# A nanobody against prefoldin subunit 4

The target was prefoldin subunit 4 from Gamasina mites, part of a chaperone complex that captures unfolded proteins. The site lay on two helical stretches, distant in sequence, that offered charged, polar and hydrophobic side chains.

Target sequence: MTQTLSSDEVNITVEDQLQINQFARHNQNLQELEAAIKAKNEEVQKLQDAADELMLGEDEDQIPYKMGDVFIDLPSDEIQGRLDADKEELERQISEYKDQIAQLKARMTELKTTLYGKFGSNINLEA

Starting nanobody: QVQLVESGGGLVQAGDSLRLACAASGITLSDYSVGWFRQAPGKEREYIARIHRDGDLTYYADSVKGRYTISRDNAKNTAYLQMNSLKPEDTANYYCAAGGNLFATGRAEDYDYWGQGTQVTVSS

All structures, and every verdict on whether binding rose, fell or held steady, were computed rather than measured. Numbering runs sequentially along each chain, not by an antibody scheme. Each mutant was made from and compared with the current lead, initially the starting nanobody.

## CDR2 across the helices

The mutant combining R50Y and D54E in CDR2 was expected to be a weaker binder. Binder R50 had only grazed target Q100, whereas D54 had formed a salt bridge with target R25 and a hydrogen bond to target N29. The mutant could not be placed reliably. Glutamate's extra length may have spoiled that geometry, but the two substitutions were not separated.

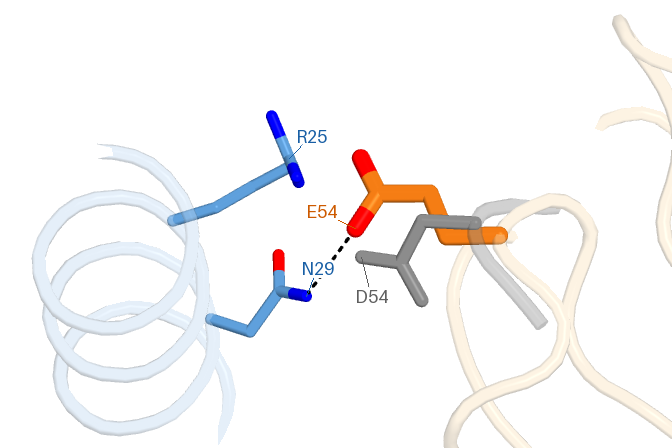
D54E near target R25 and N29, with the old side chain gray, the new one orange and target residues blue. Throughout, dashed lines are the polar contacts of just the one model drawn; some don't hold up in repeat predictions, and the text doesn't count them.

Y59R, at the end of CDR2, also gave a weaker predicted binder. The tyrosine had rested against target E96. Arginine could in principle pair with that acid, yet no dependable complex emerged, suggesting that the ring's packing was more useful than an opposite charge.

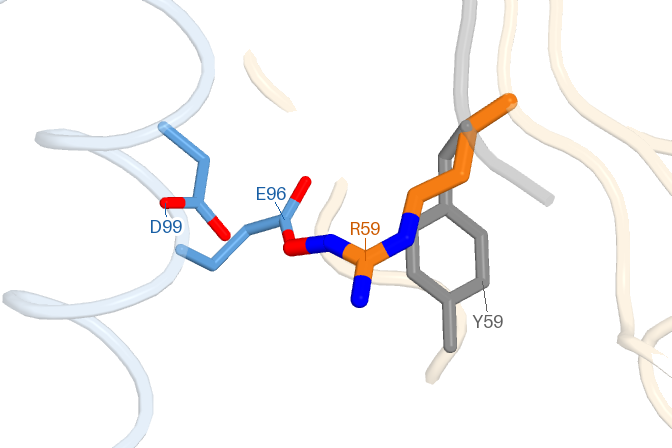
Y59R beside target E96 and D99.

With H52N, the nanobody was expected to bind more weakly. This CDR2 histidine had only brushed target N29, and the mutant's placement was uncertain, so the contacts did not explain the loss.

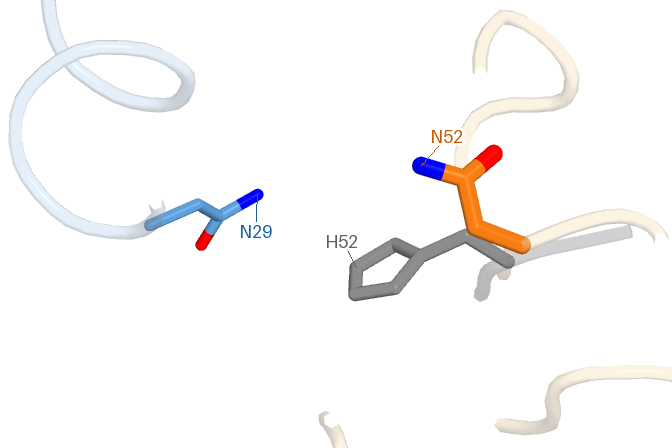
H52N beside target N29.

L57T was predicted to weaken binding. The CDR2 leucine had nestled against target Q100, Q103 and L104. Threonine, shorter and more polar, probably covered this patch less well, though there was no reliable model to confirm it.

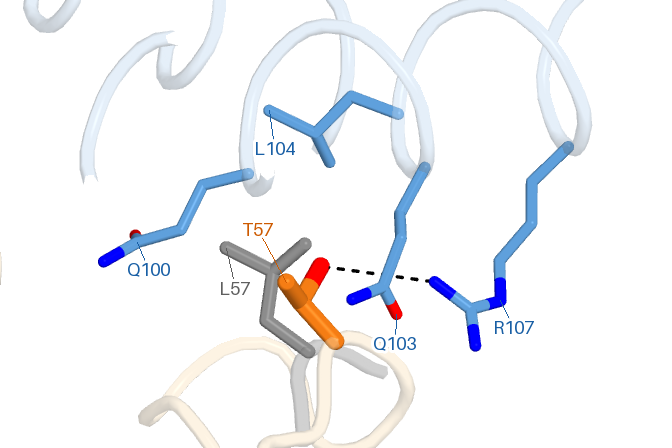
L57T with target Q100, Q103, L104 and R107.

Together, D56S and T58R made for a weaker expected binder. Binder D56 had hydrogen-bonded to target Q22 and H26, packed against target H26 and R107, and made a backbone hydrogen bond with that arginine. Binder T58 had a backbone hydrogen bond with target Q103. The new contacts were unresolved; removing an acid or adding a positive charge near the target's arginines could each have been responsible.

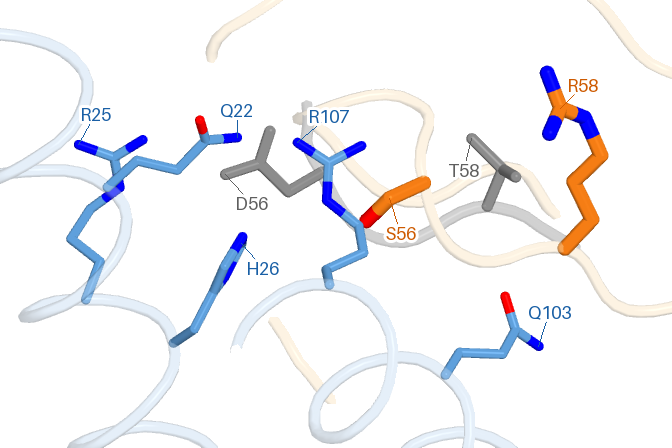
D56S and T58R with target Q22, R25, H26, Q103 and R107.

The D54G mutant was expected to be a far weaker binder, and it had no well-defined position on the target. Glycine has no side chain to bond with target R25 and N29, and it may also have loosened the loop. The starting nanobody remained the current lead.

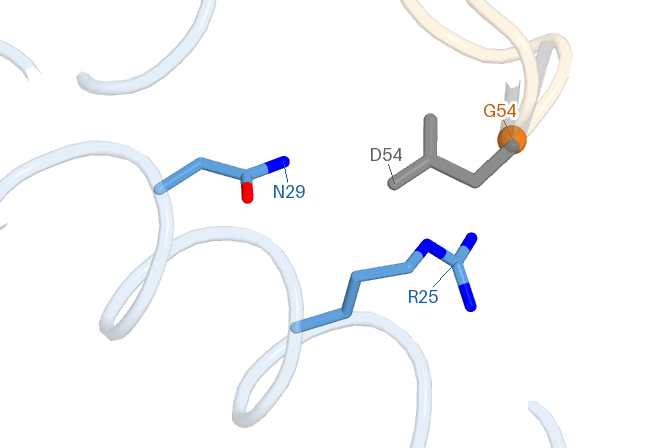
D54G near target R25 and N29.

## CDR3 and the neighboring CDR2 surface

Pairing H52N in CDR2 with L102K in CDR3 produced a stronger predicted binder. Binder L102 had made no lasting contact, but K102 formed a salt bridge with target E32 and a hydrogen bond to target N29; N52 had no consistent partner. Binder A104 and G106 gained backbone hydrogen bonds to target Q100 and E96, respectively, while D56 lost its bond to target Q22. Since H52N alone had been unfavorable, the lysine probably drove the gain, although it was never tried alone. Both substitutions were carried forward.

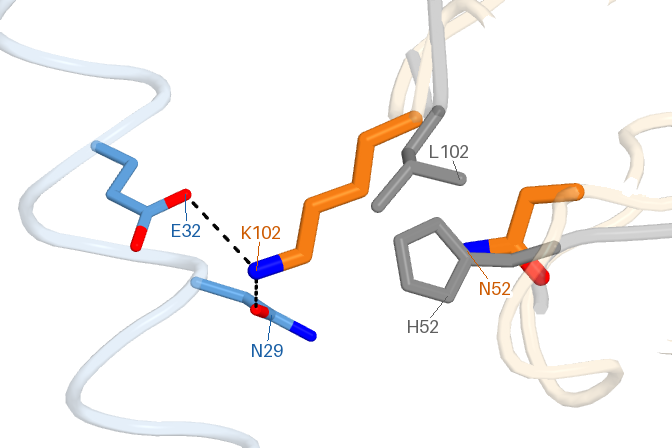
L102K and H52N with target N29 and E32.

L57D in CDR2 was expected to make this new lead a much weaker binder. No trustworthy arrangement replaced the leucine's packing against target Q100, Q103 and L104. Burying a carboxylate is costly, and both this result and L57T suggested that the patch preferred a nonpolar side chain.

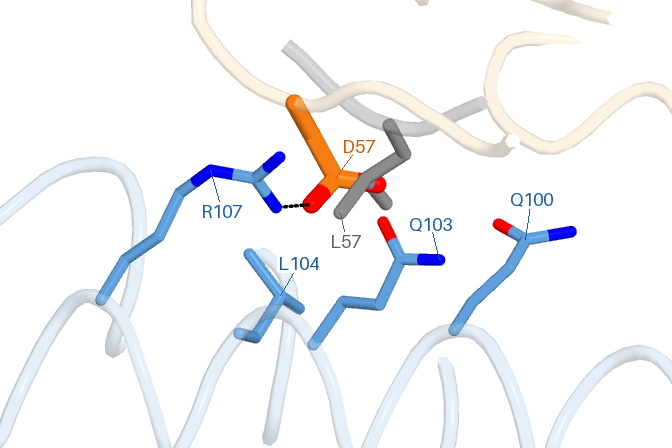
L57D with target Q100, Q103, L104 and R107.

A weaker binder was predicted for F103H in CDR3. Phenylalanine had lain against target N29, E32, L33 and Y97, spanning both helical stretches. Histidine kept the last three contacts and added a hydrogen bond to E32 and a backbone one to Y97. Elsewhere, binder D56 and Y59 gained packing against target R107 and E96, but K102 and A104 lost their hydrogen bonds to target N29 and Q100. The new bonds apparently did not repay the loss of the larger, more hydrophobic ring.

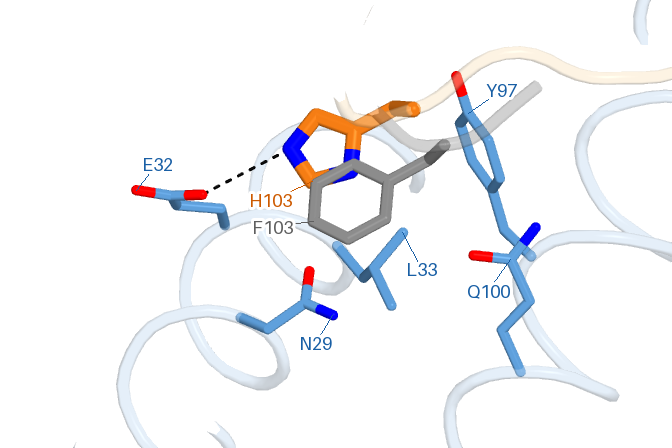
F103H among target N29, E32, L33, Y97 and Q100.

The CDR3 double mutant carrying F103V and G106N was expected to be a far weaker binder, and its contacts could not be established. Valine lacks the reach of the phenylalanine ring, while asparagine may have disturbed the backbone through which G106 had bonded to target E96. Either or both could have caused the drop.

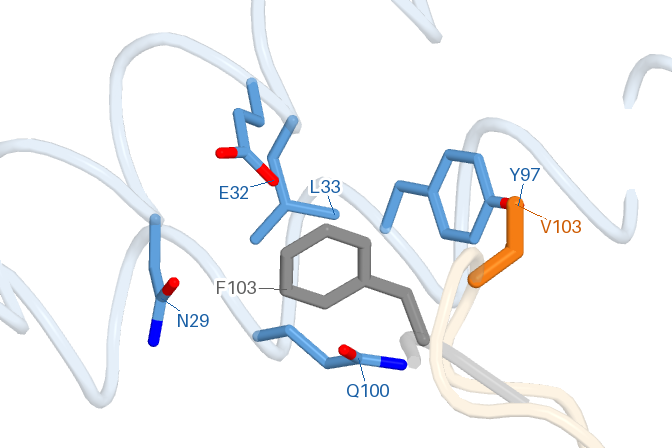
F103V, laid onto the earlier design's pose, with target N29, E32, L33, Y97 and Q100.

## Around the CDR2 tip

R53A was expected to leave binding about the same. Neither arginine nor alanine held a persistent contact with the target, which fitted the neutral result, although binder L57 lost its packing against target Q100. The substitution was not kept.

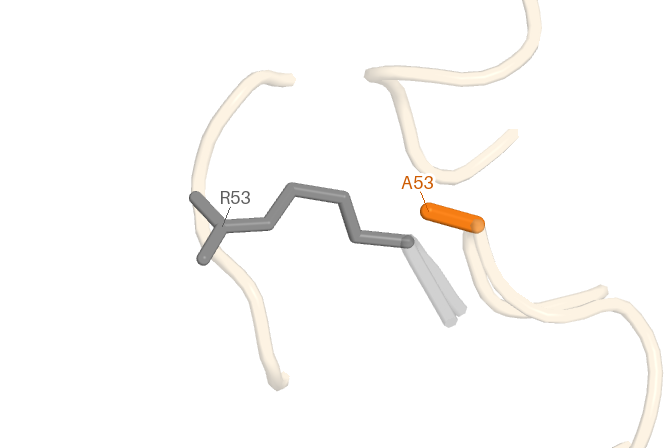
R53A, with no target residue near enough to be drawn.

With D56E in CDR2 and A104Q in CDR3, the mutant was expected to be a stronger binder. In the current lead, D56 had formed a salt bridge with target R25 and packed against target H26. E56 instead made a salt bridge and packing contact with target R107 and hydrogen-bonded to target Q22, keeping the hydrogen bond to H26 and the backbone bond with R107. Binder Q104 retained alanine's backbone bond to target Q100. The longer acid plausibly reached its partners better, but neither substitution was isolated. Both entered the current lead.

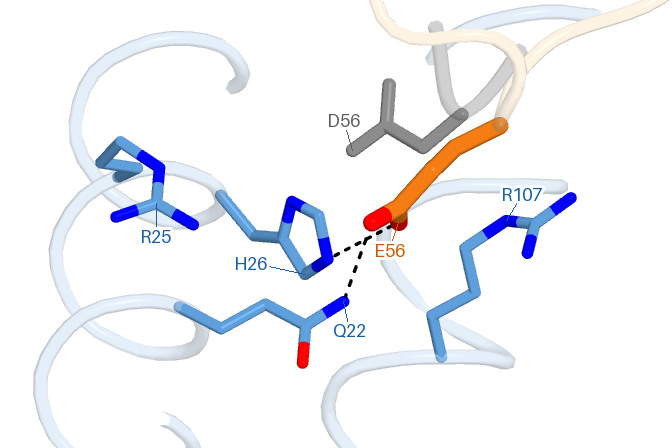
D56E with target Q22, R25, H26 and R107.

The charge reversal E56R gave a far weaker predicted binder. It removed the acid that had paired with target R107 and bonded to target Q22 and H26, and no credible complex was found. Repulsion from the target's nearby arginines was a likely cause.

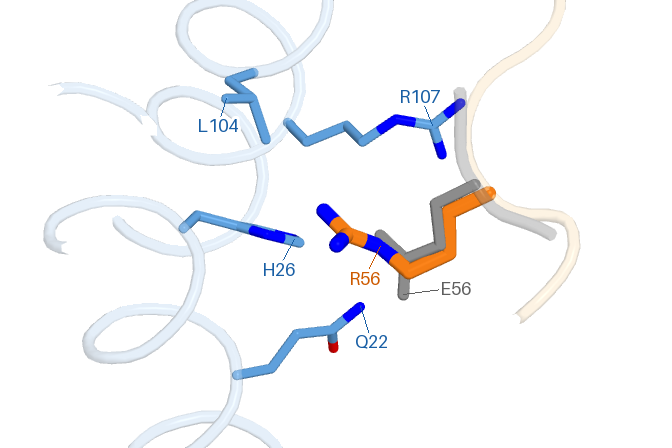
E56R, laid onto the earlier design's pose, with target Q22, H26, L104 and R107.

One residue away, G55V was expected to yield a stronger binder. Glycine had lacked a stable contact, whereas valine packed against target H26. Binder Y59 also gained packing against target E96, while E56 lost its hydrogen bond to target H26 and its packing against target R107. The added nonpolar contact seemingly outweighed those losses, and this mutant became the current lead.

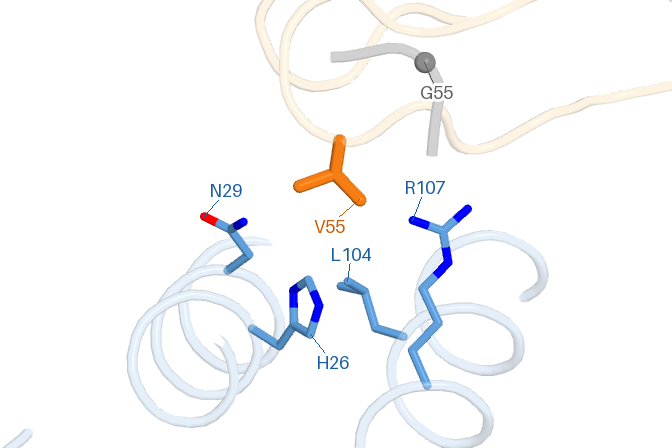
G55V, with the old binder laid onto the new pose, near target H26, N29, L104 and R107.

## CDR3 along the second helical stretch

The T105S mutant was expected to be a weaker binder. Threonine had packed against target Q93, E96 and Y97; serine kept only Q93 and added a backbone hydrogen bond to target R92. The binder's framework Y47 and CDR3 G106 both lost their contacts with target E96, although V55 and L57 gained packing against target R107. Threonine's methyl group may therefore have helped seat the surrounding interface.

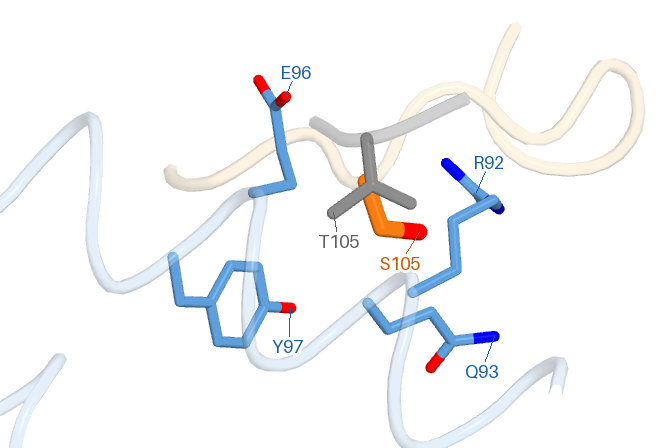
T105S with target R92, Q93, E96 and Y97.

T105N likewise lowered the predicted binding. Asparagine packed only against target E96, giving up Q93 and Y97. With both a smaller and a larger polar residue disfavored, threonine's compact, branched shape appeared to matter.

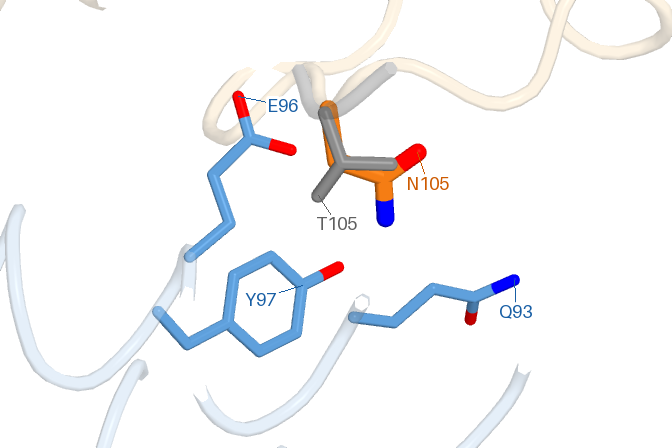
T105N with target Q93, E96 and Y97.

## The interface as a whole

The best design carried H52N, G55V, D56E, L102K and A104Q. It was expected to be a far stronger binder than the starting nanobody, and its interface was modelled with confidence.

Final nanobody: QVQLVESGGGLVQAGDSLRLACAASGITLSDYSVGWFRQAPGKEREYIARINRDVELTYYADSVKGRYTISRDNAKNTAYLQMNSLKPEDTANYYCAAGGNKFQTGRAEDYDYWGQGTQVTVSS

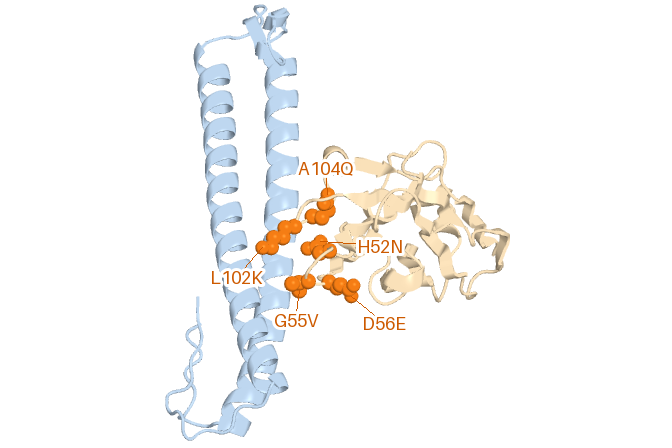
The final complex, with the target pale blue, the binder pale orange and side chains that differ from the start as orange spheres.

In CDR3, the predictions favored a hydrophobic aromatic ring at binder position 103 against target L33 and Y97, threonine at 105 against target Q93, E96 and Y97, and probably a positive charge at 102 facing target E32. In CDR2, they favored leucine at 57 against target Q100, Q103 and L104, tyrosine at 59 against target E96, and valine at 55 against target H26.

Acids were preferred at binder positions 54 and 56, although the final model showed no lasting contact for D54 and only a backbone bond to target R107 for E56. Binder N52 and Q104 both hydrogen-bonded to target Q100, the latter through the backbone, but neither was shown to help alone.

The predictions argued most strongly against glycine at binder position 54, a positive charge at 56, an acid at 57, and F103V combined with G106N. More generally, they favored keeping well-packed side chains over trading them for possible polar bonds, and adding contacts from idle positions within reach of the target.